# Three helices on a methyltransferase strand face

## The target and its site

The target is a methyltransferase family protein from Labedaea rhizosphaerae, possibly one domain of it. Enzymes of this family transfer methyl groups.

Target sequence: MHPDRLAPTFLQLLAPIAERGGTVLEIGCGTGMLTRHLVAAGLNVIASDASADMLELAREQVPGAVAHRVIALPDDALPEVDAIVGVGHPLNYFTGAEPVHASLTAIANALRPGGVLAIDLMVRTLGLEAHPPMGRLGADWALISTMDIPEPGRSVRHLTTFVRTEDGTYRRADEDHEFVHVDGAAALETLRRNGVDATLGQAFGPVGLPEGLASVIGAKA

The site has three parts. The broadest is a strand face where W141, L143, L159, T161 and V163 offer greasy surface, flanked by the positive R136 and R157 and the polar S145. Beside it lies the N-terminal segment, with M1, H2, D4 and R5. The third part is made of loops, one around G127 and another running from V207 to E211.

The binder is a 90-residue bundle of three helices. Helices 1 and 3 cover the strand face, while helix 2 runs along the N-terminal segment and the V207–E211 loop.

Starting binder sequence: SSDIDVNLDFDFETDDYDALLEALSDALNELEEAYDEGLGDNDDILEVADELLERANEVIRVMRDAGQDTTEAQWIMNLVYDFYMFVEAR

Folding the sequences together gives this model.
Amino acid sequence: MHPDRLAPTFLQLLAPIAERGGTVLEIGCGTGMLTRHLVAAGLNVIASDASADMLELAREQVPGAVAHRVIALPDDALPEVDAIVGVGHPLNYFTGAEPVHASLTAIANALRPGGVLAIDLMVRTLGLEAHPPMGRLGADWALISTMDIPEPGRSVRHLTTFVRTEDGTYRRADEDHEFVHVDGAAALETLRRNGVDATLGQAFGPVGLPEGLASVIGAKA
Amino acid sequence: SSDIDVNLDFDFETDDYDALLEALSDALNELEEAYDEGLGDNDDILEVADELLERANEVIRVMRDAGQDTTEAQWIMNLVYDFYMFVEAR
Repeated sequence: MHPDRLAPTFLQLLAPIAERGGTVLEIGCGTGMLTRHLVAAGLNVIASDASADMLELAREQVPGAVAHRVIALPDDALPEVDAIVGVGHPLNYFTGAEPVHASLTAIANALRPGGVLAIDLMVRTLGLEAHPPMGRLGADWALISTMDIPEPGRSVRHLTTFVRTEDGTYRRADEDHEFVHVDGAAALETLRRNGVDATLGQAFGPVGLPEGLASVIGAKA
Repeated sequence: SSDIDVNLDFDFETDDYDALLEALSDALNELEEAYDEGLGDNDDILEVADELLERANEVIRVMRDAGQDTTEAQWIMNLVYDFYMFVEAR
């Protein structure tokens, strides 16, 4: 999901927070692609990511954020804020569901009364299937991927890329991306137990989400 | 306006599901060609890729509702997602 397409919906959701000068925590900000839109709209944004390297790039790209903080959920403390947002399923980079629920609990507890939550979350679906090696070839690049499902609720995507260098050789890179896919109803229940009334959706406004990815939008009581 | 000319106008009312799969595959080819030709910047390519992901999701929904096997559509959607991640990392 490209942050430029998501920004209008997030700004609309955050309008009440902007009106009262509230603080927004962004989880999994990466290099700051969504962050720049929120800051440009005048929101007070704490940009956070588990990767210090990503935050250094975000600081360069969006120096106007209120803060740039390394936060690795579920264990790191969260500041008390008026909204928490995140895109790119920031809570699904675990090997089991318990850290996801701990993170949702921490998020719910960090929200002030009337606070807004808007994140995406990988949820279990019947349509998730492994695939064999598949590839694409371009003018100076190639990519090959597989996806395995070693057990229900876990997926592993292996991506191999080749990119042509200036000397005409190809540099190989390999990445493994492991995800946990959680029960959506259980995620909502964890939020509800901690004072956040949220719903699962298939979109952020006009931007539809792929199967297996759900929007989680709600408010703290 | 963008220089990227990818056909995203799919006929979701059709019962020719092979044509839907072909349209999806052709759109990915066109997007990759646009990237190779340097049409727009990477953010422009990513925006089109995200729209193509939406179209792939709709193809899957239409075919599933019609009782069709969605395996190939899901594979193409995964390839679009892989391409998105590849371009995003550049």

This design is the first running best, and each mutant is compared with the running best of its moment. The effects described here are what a structure prediction model expects, and real binding may differ.

## The strand face and its charged rim

The first mutant joins E51Q + T71F + D82K. In the starting design the binder's E51 packs against the target's R5, and T71 only grazes E129. D82, on helix 3, packs on L143 and L159, hydrogen-bonds to S145 and forms a salt bridge with R157. The combination is predicted to be strongly harmful, and the running best stays. The model finds no placement it trusts, so no new contacts can be read. D82K puts a positive charge near R157, a likely contributor, though the three swaps are not separated.

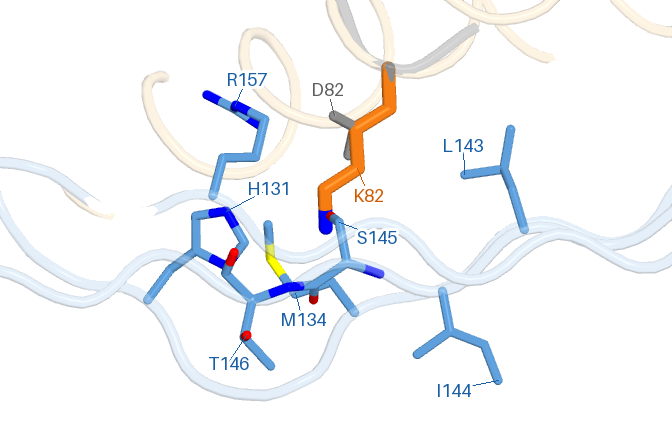
The D82K swap laid onto the earlier design's pose, old side chain gray and new one orange, with target residues including L143, S145 and R157 in blue. Dashes in these pictures mark polar contacts in a single prediction; the discussion ignores those that don't recur across predictions.

The next mutant is N29S + W75Y + Y84F. N29 on helix 1 hydrogen-bonds to R136, W75 on helix 3 packs on P132 and M134, and Y84 sits lightly near M1 and H2. Together the swaps are computed to be harmless, and the running best is unchanged. S29 keeps the hydrogen bond, Y75 rests on H131 and M134, and F84 has no lasting contact. Serine is still polar and tyrosine still aromatic, which may be why so little changes.

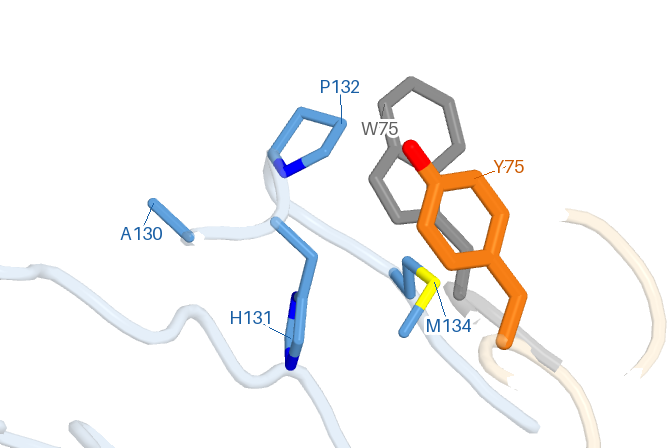
The W75Y swap beside target residues A130, H131, P132 and M134.

Y81F is tested alone. Y81, on helix 3, packs on R157. The swap is predicted to be neutral, and the running best stays. F81 packs on R157 just as the tyrosine does, although D50 loses its packing on R5 elsewhere. The ring probably matters more here than the hydroxyl.

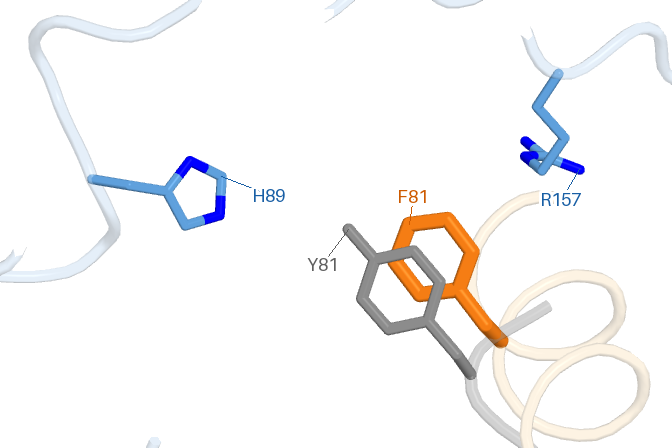
The Y81F swap beside target residues H89 and R157.

Y35F + E47H + L79V touches all three helices. Y35 packs on W141, E47 on R5, and L79 on M134 and R136. The outcome is level with the running best, so the mutant is computed to be harmless and is not carried forward. F35 still covers W141 and H47 still packs on R5. V79 keeps R136 but loses M134, and W75 no longer packs on P132. Phenylalanine and valine preserve the nonpolar character of their positions, which may explain the tolerance.

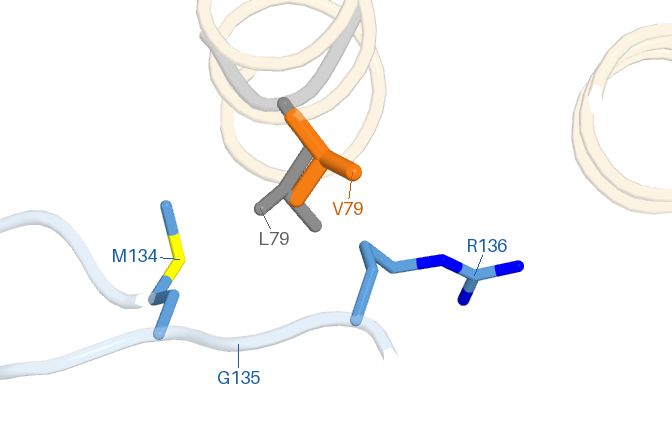
The L79V swap beside target residues M134, G135 and R136.

## From the N-terminal segment to the strand core

D43N + M77Q + N78Y comes next. D43, on helix 2, lies loosely near H2 and M33, and M77 on helix 3 skims P210. N78 packs on H131 and hydrogen-bonds to R157. This mutant is predicted to be plainly helpful and becomes the running best, carrying all three swaps. N43 now hydrogen-bonds to H2 and D4, Q77 lies lightly against P210 and E211, and Y78 packs on H131 and M147 in place of the hydrogen bond to R157. E47 also gains packing on H2. Replacing an acid with a neutral amide near the acidic D4 plausibly helps, but the gain belongs to the trio.

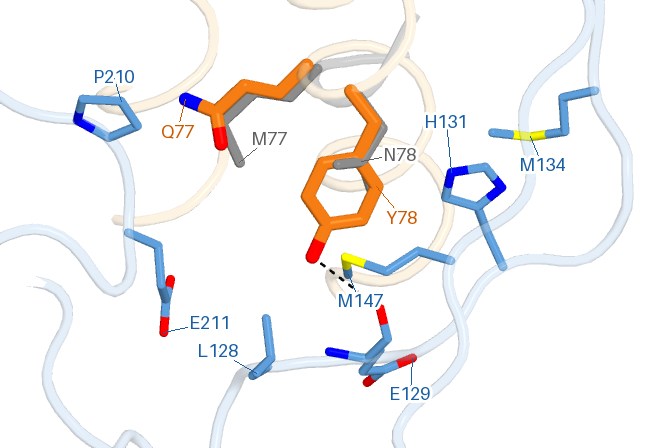
The N78Y and M77Q swaps with target residues including H131, M147, P210 and E211.

L28N + L79M + F86K alters the nonpolar contacts of helices 1 and 3. L28 packs on R136, L79 on M134 and R136, and F86 on W141, L143, T161 and V163. The mutant is computed to be strongly unfavorable, and the running best stays. The prediction settles on no reliable pose, so the new side chains cannot be assigned contacts. F86K would set a charged chain among mostly nonpolar neighbors, a probable burden, but its share of the loss is unknown.

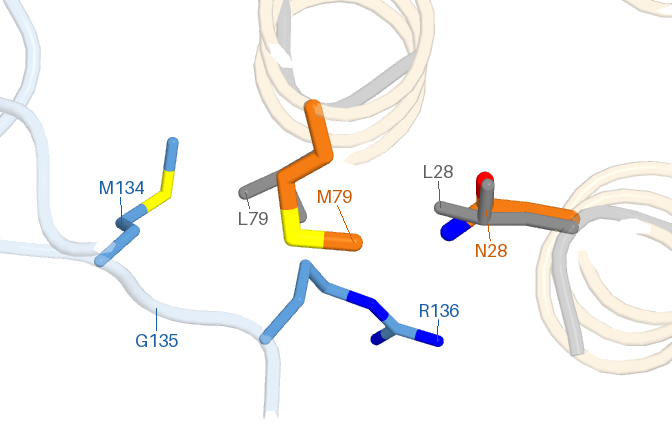
The L79M and L28N swaps laid onto the earlier design's pose, with target residues M134, G135 and R136.

E32R + M85N + R90G follows. E32, on helix 1, packs on R136 and W141 and forms a salt bridge with R136. M85 lies loosely by R157 and H177, and R90, at the chain's end, packs on V163. The result is a large predicted loss, and the running best is kept. Again there is no dependable pose to inspect. E32R replaces an attraction to R136 with a repulsion, which may contribute.

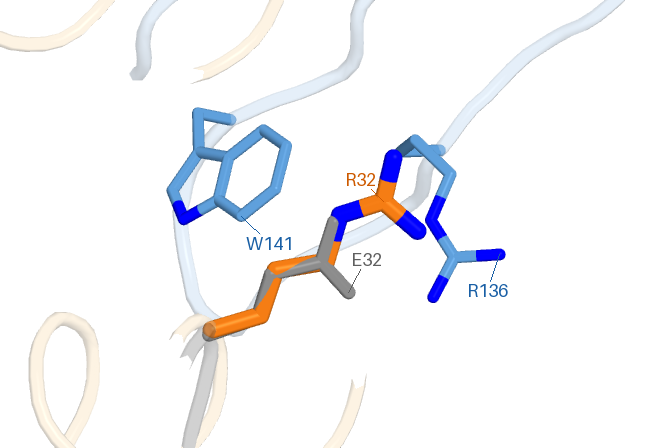
The E32R swap laid onto the earlier design's pose, with target residues R136 and W141.

## The G127 and V207–E211 loops

Q74W is a single swap on helix 3, where Q74 just reaches G127. It is predicted to be harmless, no better than the running best, which stays. W74 packs on G127 and E211, and the backbone of Y78 gains a hydrogen bond to R157. The contacts do not explain why this extra reach brings no improvement.

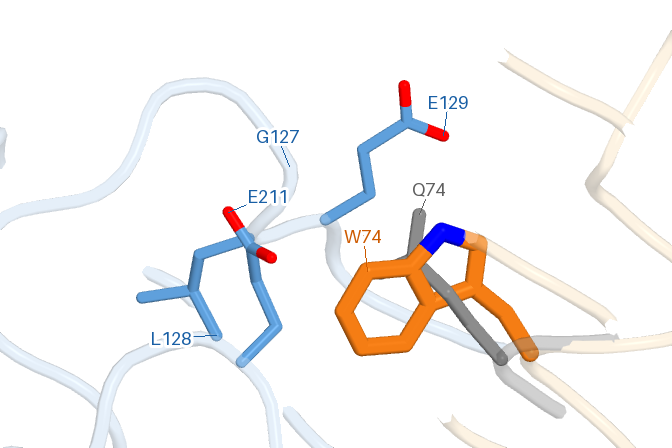
The Q74W swap beside target residues G127, L128, E129 and E211.

N57G is also tested alone. On helix 2, N57 packs on P210, and its side chain hydrogen-bonds to the backbone of L209 and E211. The swap is computed to be clearly favorable and joins the running best. G57 itself only brushes L209, P210 and E211, but its neighbors gain: I60 packs on E211, while R61 packs on Q202 and hydrogen-bonds to the backbone of L209. Removing a side chain may let the helix sit closer to the loop, even though glycine usually weakens a helix.

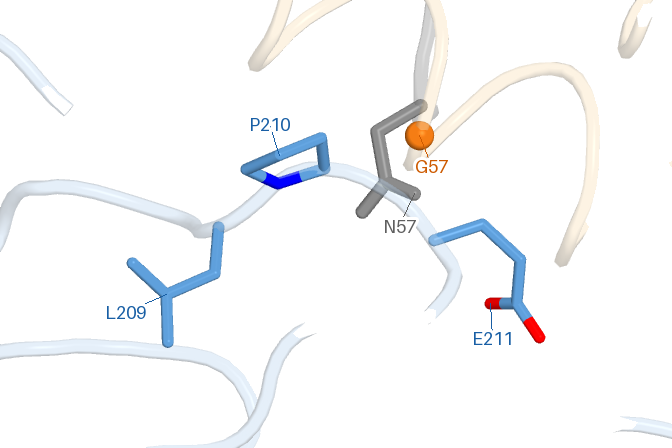
The N57G swap beside target residues L209, P210 and E211.

## W141, R136 and the edges of the strand face

D36E + F83A + M85L returns to helices 1 and 3. D36 packs on G138 and A139, hydrogen-bonds to W141 and to the backbone of A139, and lies near the like-charged D140. F83 packs on W141, and M85 on H177. The mutant is predicted to be plainly harmful, and the running best stays. E36 keeps both hydrogen bonds and packs on G138 and W141. L85 packs on L159 and H177, and Y81 gains packing on R157. A83, however, merely grazes L143, and Y35 loses its packing on W141. Thinner cover over W141 is a likely cause, though the swaps are not isolated.

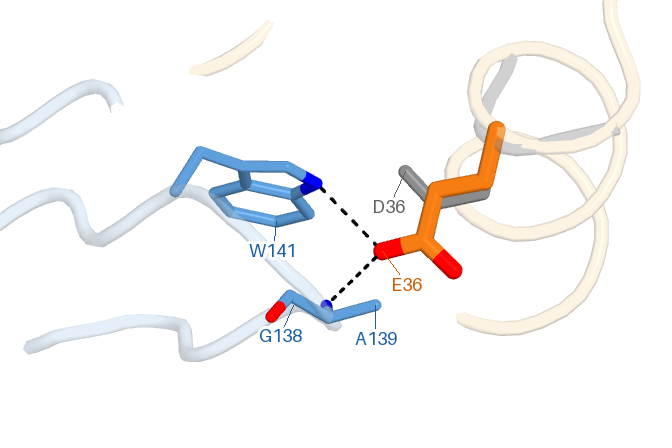
The D36E swap beside target residues G138, A139 and W141.

N29W + Q77L + L79D is next. N29 hydrogen-bonds to R136, and L79 packs on M134 and R136. Q77 now packs on P210 and E211, with a side-chain hydrogen bond to the backbone of E211. The mutant is computed to be severely unfavorable, leaving the running best in place. The binder shifts: W29 and L77 make only faint contact with R136 and P210, and D79 keeps R136 but not M134. E32, I60 and R61 also lose packing, on R136, E211 and Q202 respectively. Leucine cannot replace the hydrogen bond of Q77, one plausible part of the loss.

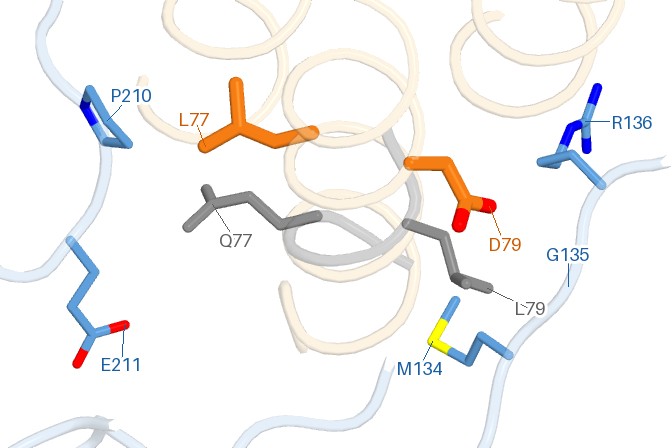
The L79D and Q77L swaps with target residues M134, G135, R136, P210 and E211.

E32K + D50H + F83I combines changes on all three helices. E32 packs on R136 and W141 and pairs with the charge of R136. D50 packs on M1, H2 and R5, forms a salt bridge with R5, and hydrogen-bonds through its side chain to the backbone of H2 and through its own backbone to R5. F83 packs on W141. The prediction is a steep loss, and the running best holds. No binding arrangement emerges with confidence. Lysine near R136 would again set like charges together, a probable but unisolated problem.

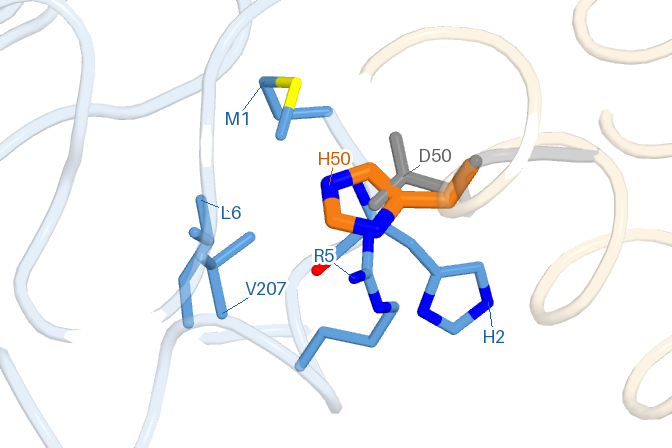
The D50H swap laid onto the earlier design's pose, with target residues including M1, H2, R5 and V207.

## Helix 2, the N-terminal segment and the nearby loops

E51M is a lone swap at a residue that packs on R5. It is predicted to be harmless, and the running best stays. M51 packs on R5 as well, and Y84 gains a side-chain hydrogen bond to the backbone of M1. Since E51 is modelled as packing without a salt bridge, losing its charge may cost little.

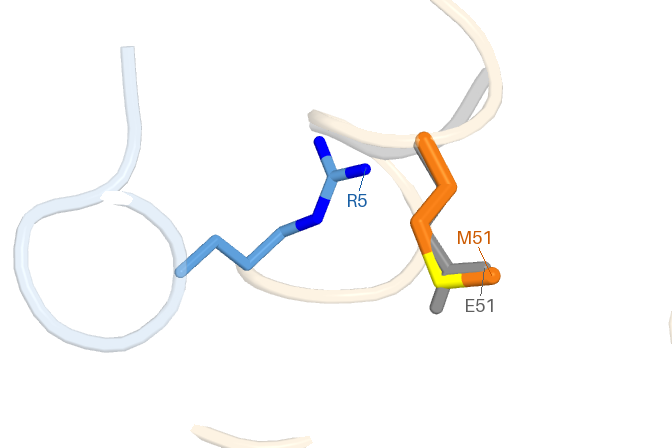
The E51M swap beside target residue R5.

N43A + E51D + L53V stays on helix 2. N43 hydrogen-bonds to H2 and D4, E51 packs on R5, and L53 lies lightly near P210. This mutant is computed to be strongly harmful and is set aside. A43 and V53 hold no lasting target contact, while D51 moves to H2. D50 gains a hydrogen bond to the backbone of M1 but loses its packing, backbone hydrogen bond and salt bridge at R5, where the binder's positive R55 now comes close. Alanine cannot make the hydrogen bonds of N43, which may weaken this end, but the causes remain mixed.

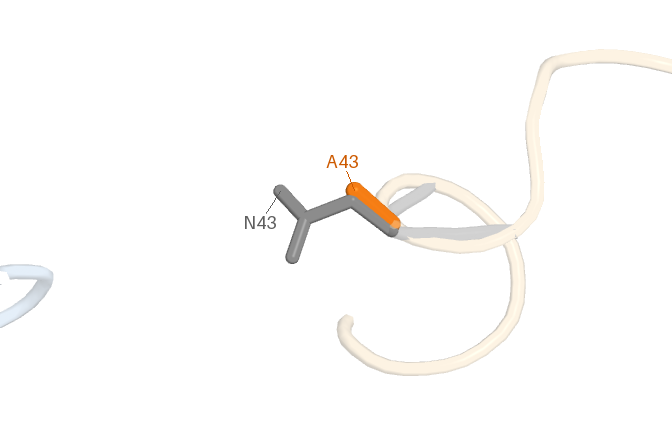
The N43A swap, with the old binder laid onto the new pose and no target residue close enough to be drawn.

Q74W is tried again, now with G57 in the running best and Q74 packing on G127. It is once more predicted to be harmless, and the running best does not change. W74 packs on T125, G127, L128 and E211 and hydrogen-bonds to the backbone of G127. R61 gains packing on E211, and Y78 on L128. As before, the contacts leave the lack of gain unexplained.

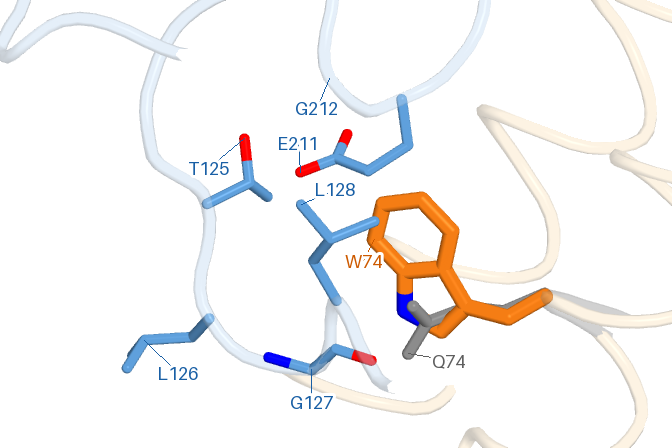
The Q74W swap with target residues including T125, G127, L128 and E211.

Y35E + D50E + E54D changes three contact residues. Y35 packs on W141, and D50 holds M1, H2 and R5 as described above. E54 forms a salt bridge with R5, packs on V207 and G208, and hydrogen-bonds to the backbone of G208. The mutant is computed to be deeply unfavorable, and the running best stays. The binder adopts a different pose in which E35 and D54 have no steady contact. E50 keeps the salt bridge with R5 and packs on R5, P206 and V207. Y35E trades an aromatic ring at W141 for a charge, a likely contributor among the three.

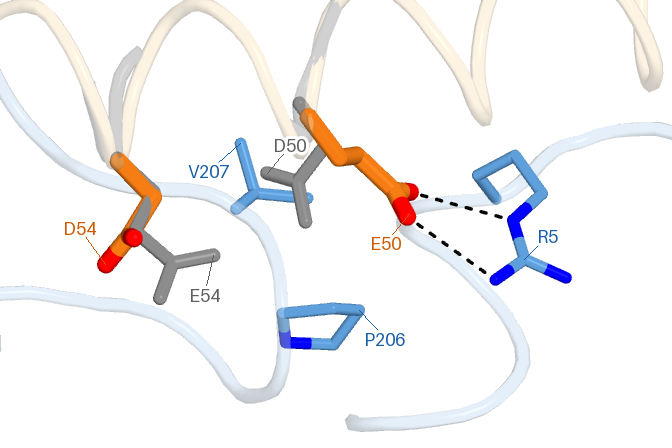
The D50E and E54D swaps, with the old binder laid onto the new pose and target residues R5, P206 and V207.

L53F is a single swap at the residue near P210. It is predicted to be very harmful, so the running best remains. F53 does pack on P210, and Y81 gains a hydrogen bond to H177. Meanwhile N43 loses its hydrogen bonds to H2 and D4, and the backbone of D50 loses its hydrogen bond to R5. The larger ring may push helix 2 out of its seat.

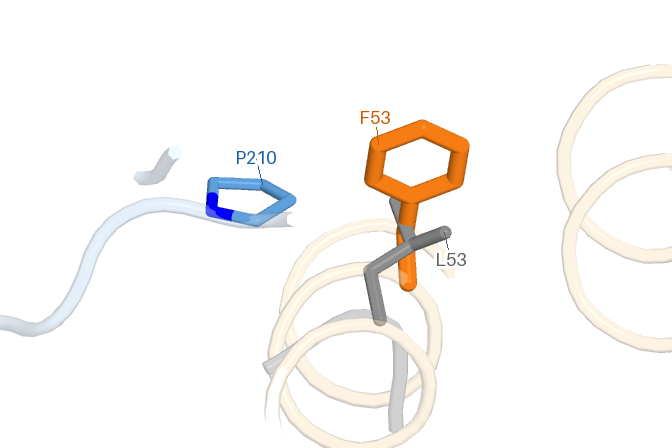
The L53F swap beside target residue P210.

E54A removes the side chain that holds R5 and G208. It is computed to be harmless, and the running best is retained. A54 packs only on G208, and R61 loses its hydrogen bond to Q202. The salt bridge from D50 to R5 persists, which may cushion the loss.

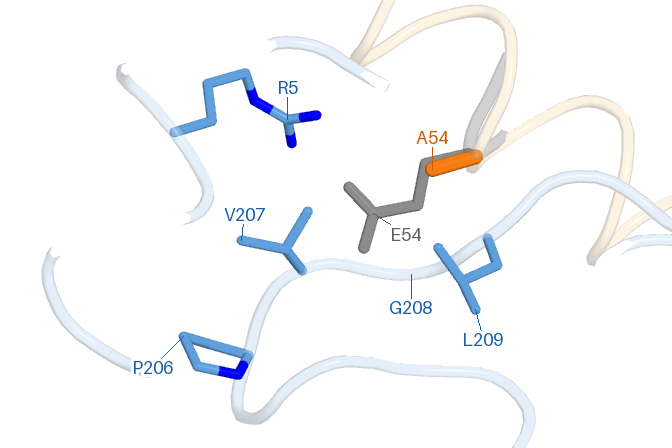
The E54A swap with target residues R5, P206, V207, G208 and L209.

## The overall best design

The overall best is the starting design with D43N + M77Q + N78Y + N57G. It is predicted to be far better than the start, with a confidently modelled interface.

Final binder sequence: SSDIDVNLDFDFETDDYDALLEALSDALNELEEAYDEGLGDNNDILEVADELLERAGEVIRVMRDAGQDTTEAQWIQYLVYDFYMFVEAR

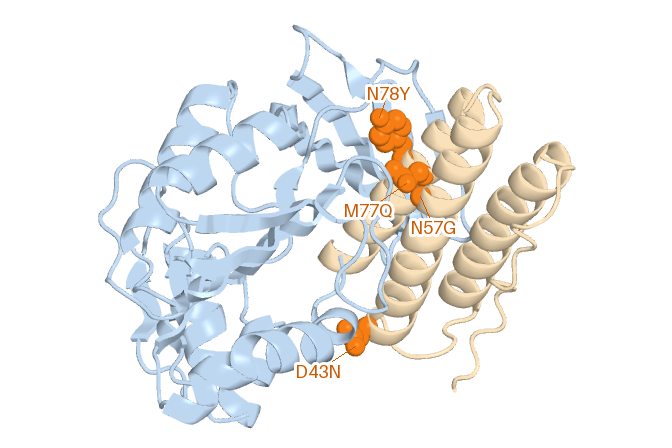
The whole final complex, target pale blue and binder pale orange, with the side chains that differ from the start as orange spheres.

## What this target wants from a binder

On the strand face, the predictions favor aromatic rings at positions 35, 83 and 86, over W141 and its nonpolar neighbors. Phenylalanine serves at 35 within a harmless combination, while mutants with glutamate there, alanine or isoleucine at 83, or lysine at 86 all lose. Position 79 seems to accept leucine or valine. At the charged rim, acids at 32 and 82 suit R136 and R157, and every mutant that reverses either charge fares far worse. These losses all come from combined swaps, so each position's share stays uncertain.

Along the N-terminal segment, D50 looks like the main partner of R5, though it too is changed only in combinations. E51 and E54 are more forgiving, since E51M and E54A are each harmless alone. Asparagine at 43 accompanies a gain, with tyrosine at 78 and glutamine at 77.

Near the V207–E211 loop, small is better: glycine at 57 is favored on its own evidence, and phenylalanine at 53 is clearly disfavored. A tryptophan at 74 adds contacts without predicted benefit. What to avoid, then, is positive charge facing R136 or R157, lost aromatic cover over W141, and bulk that unseats helix 2.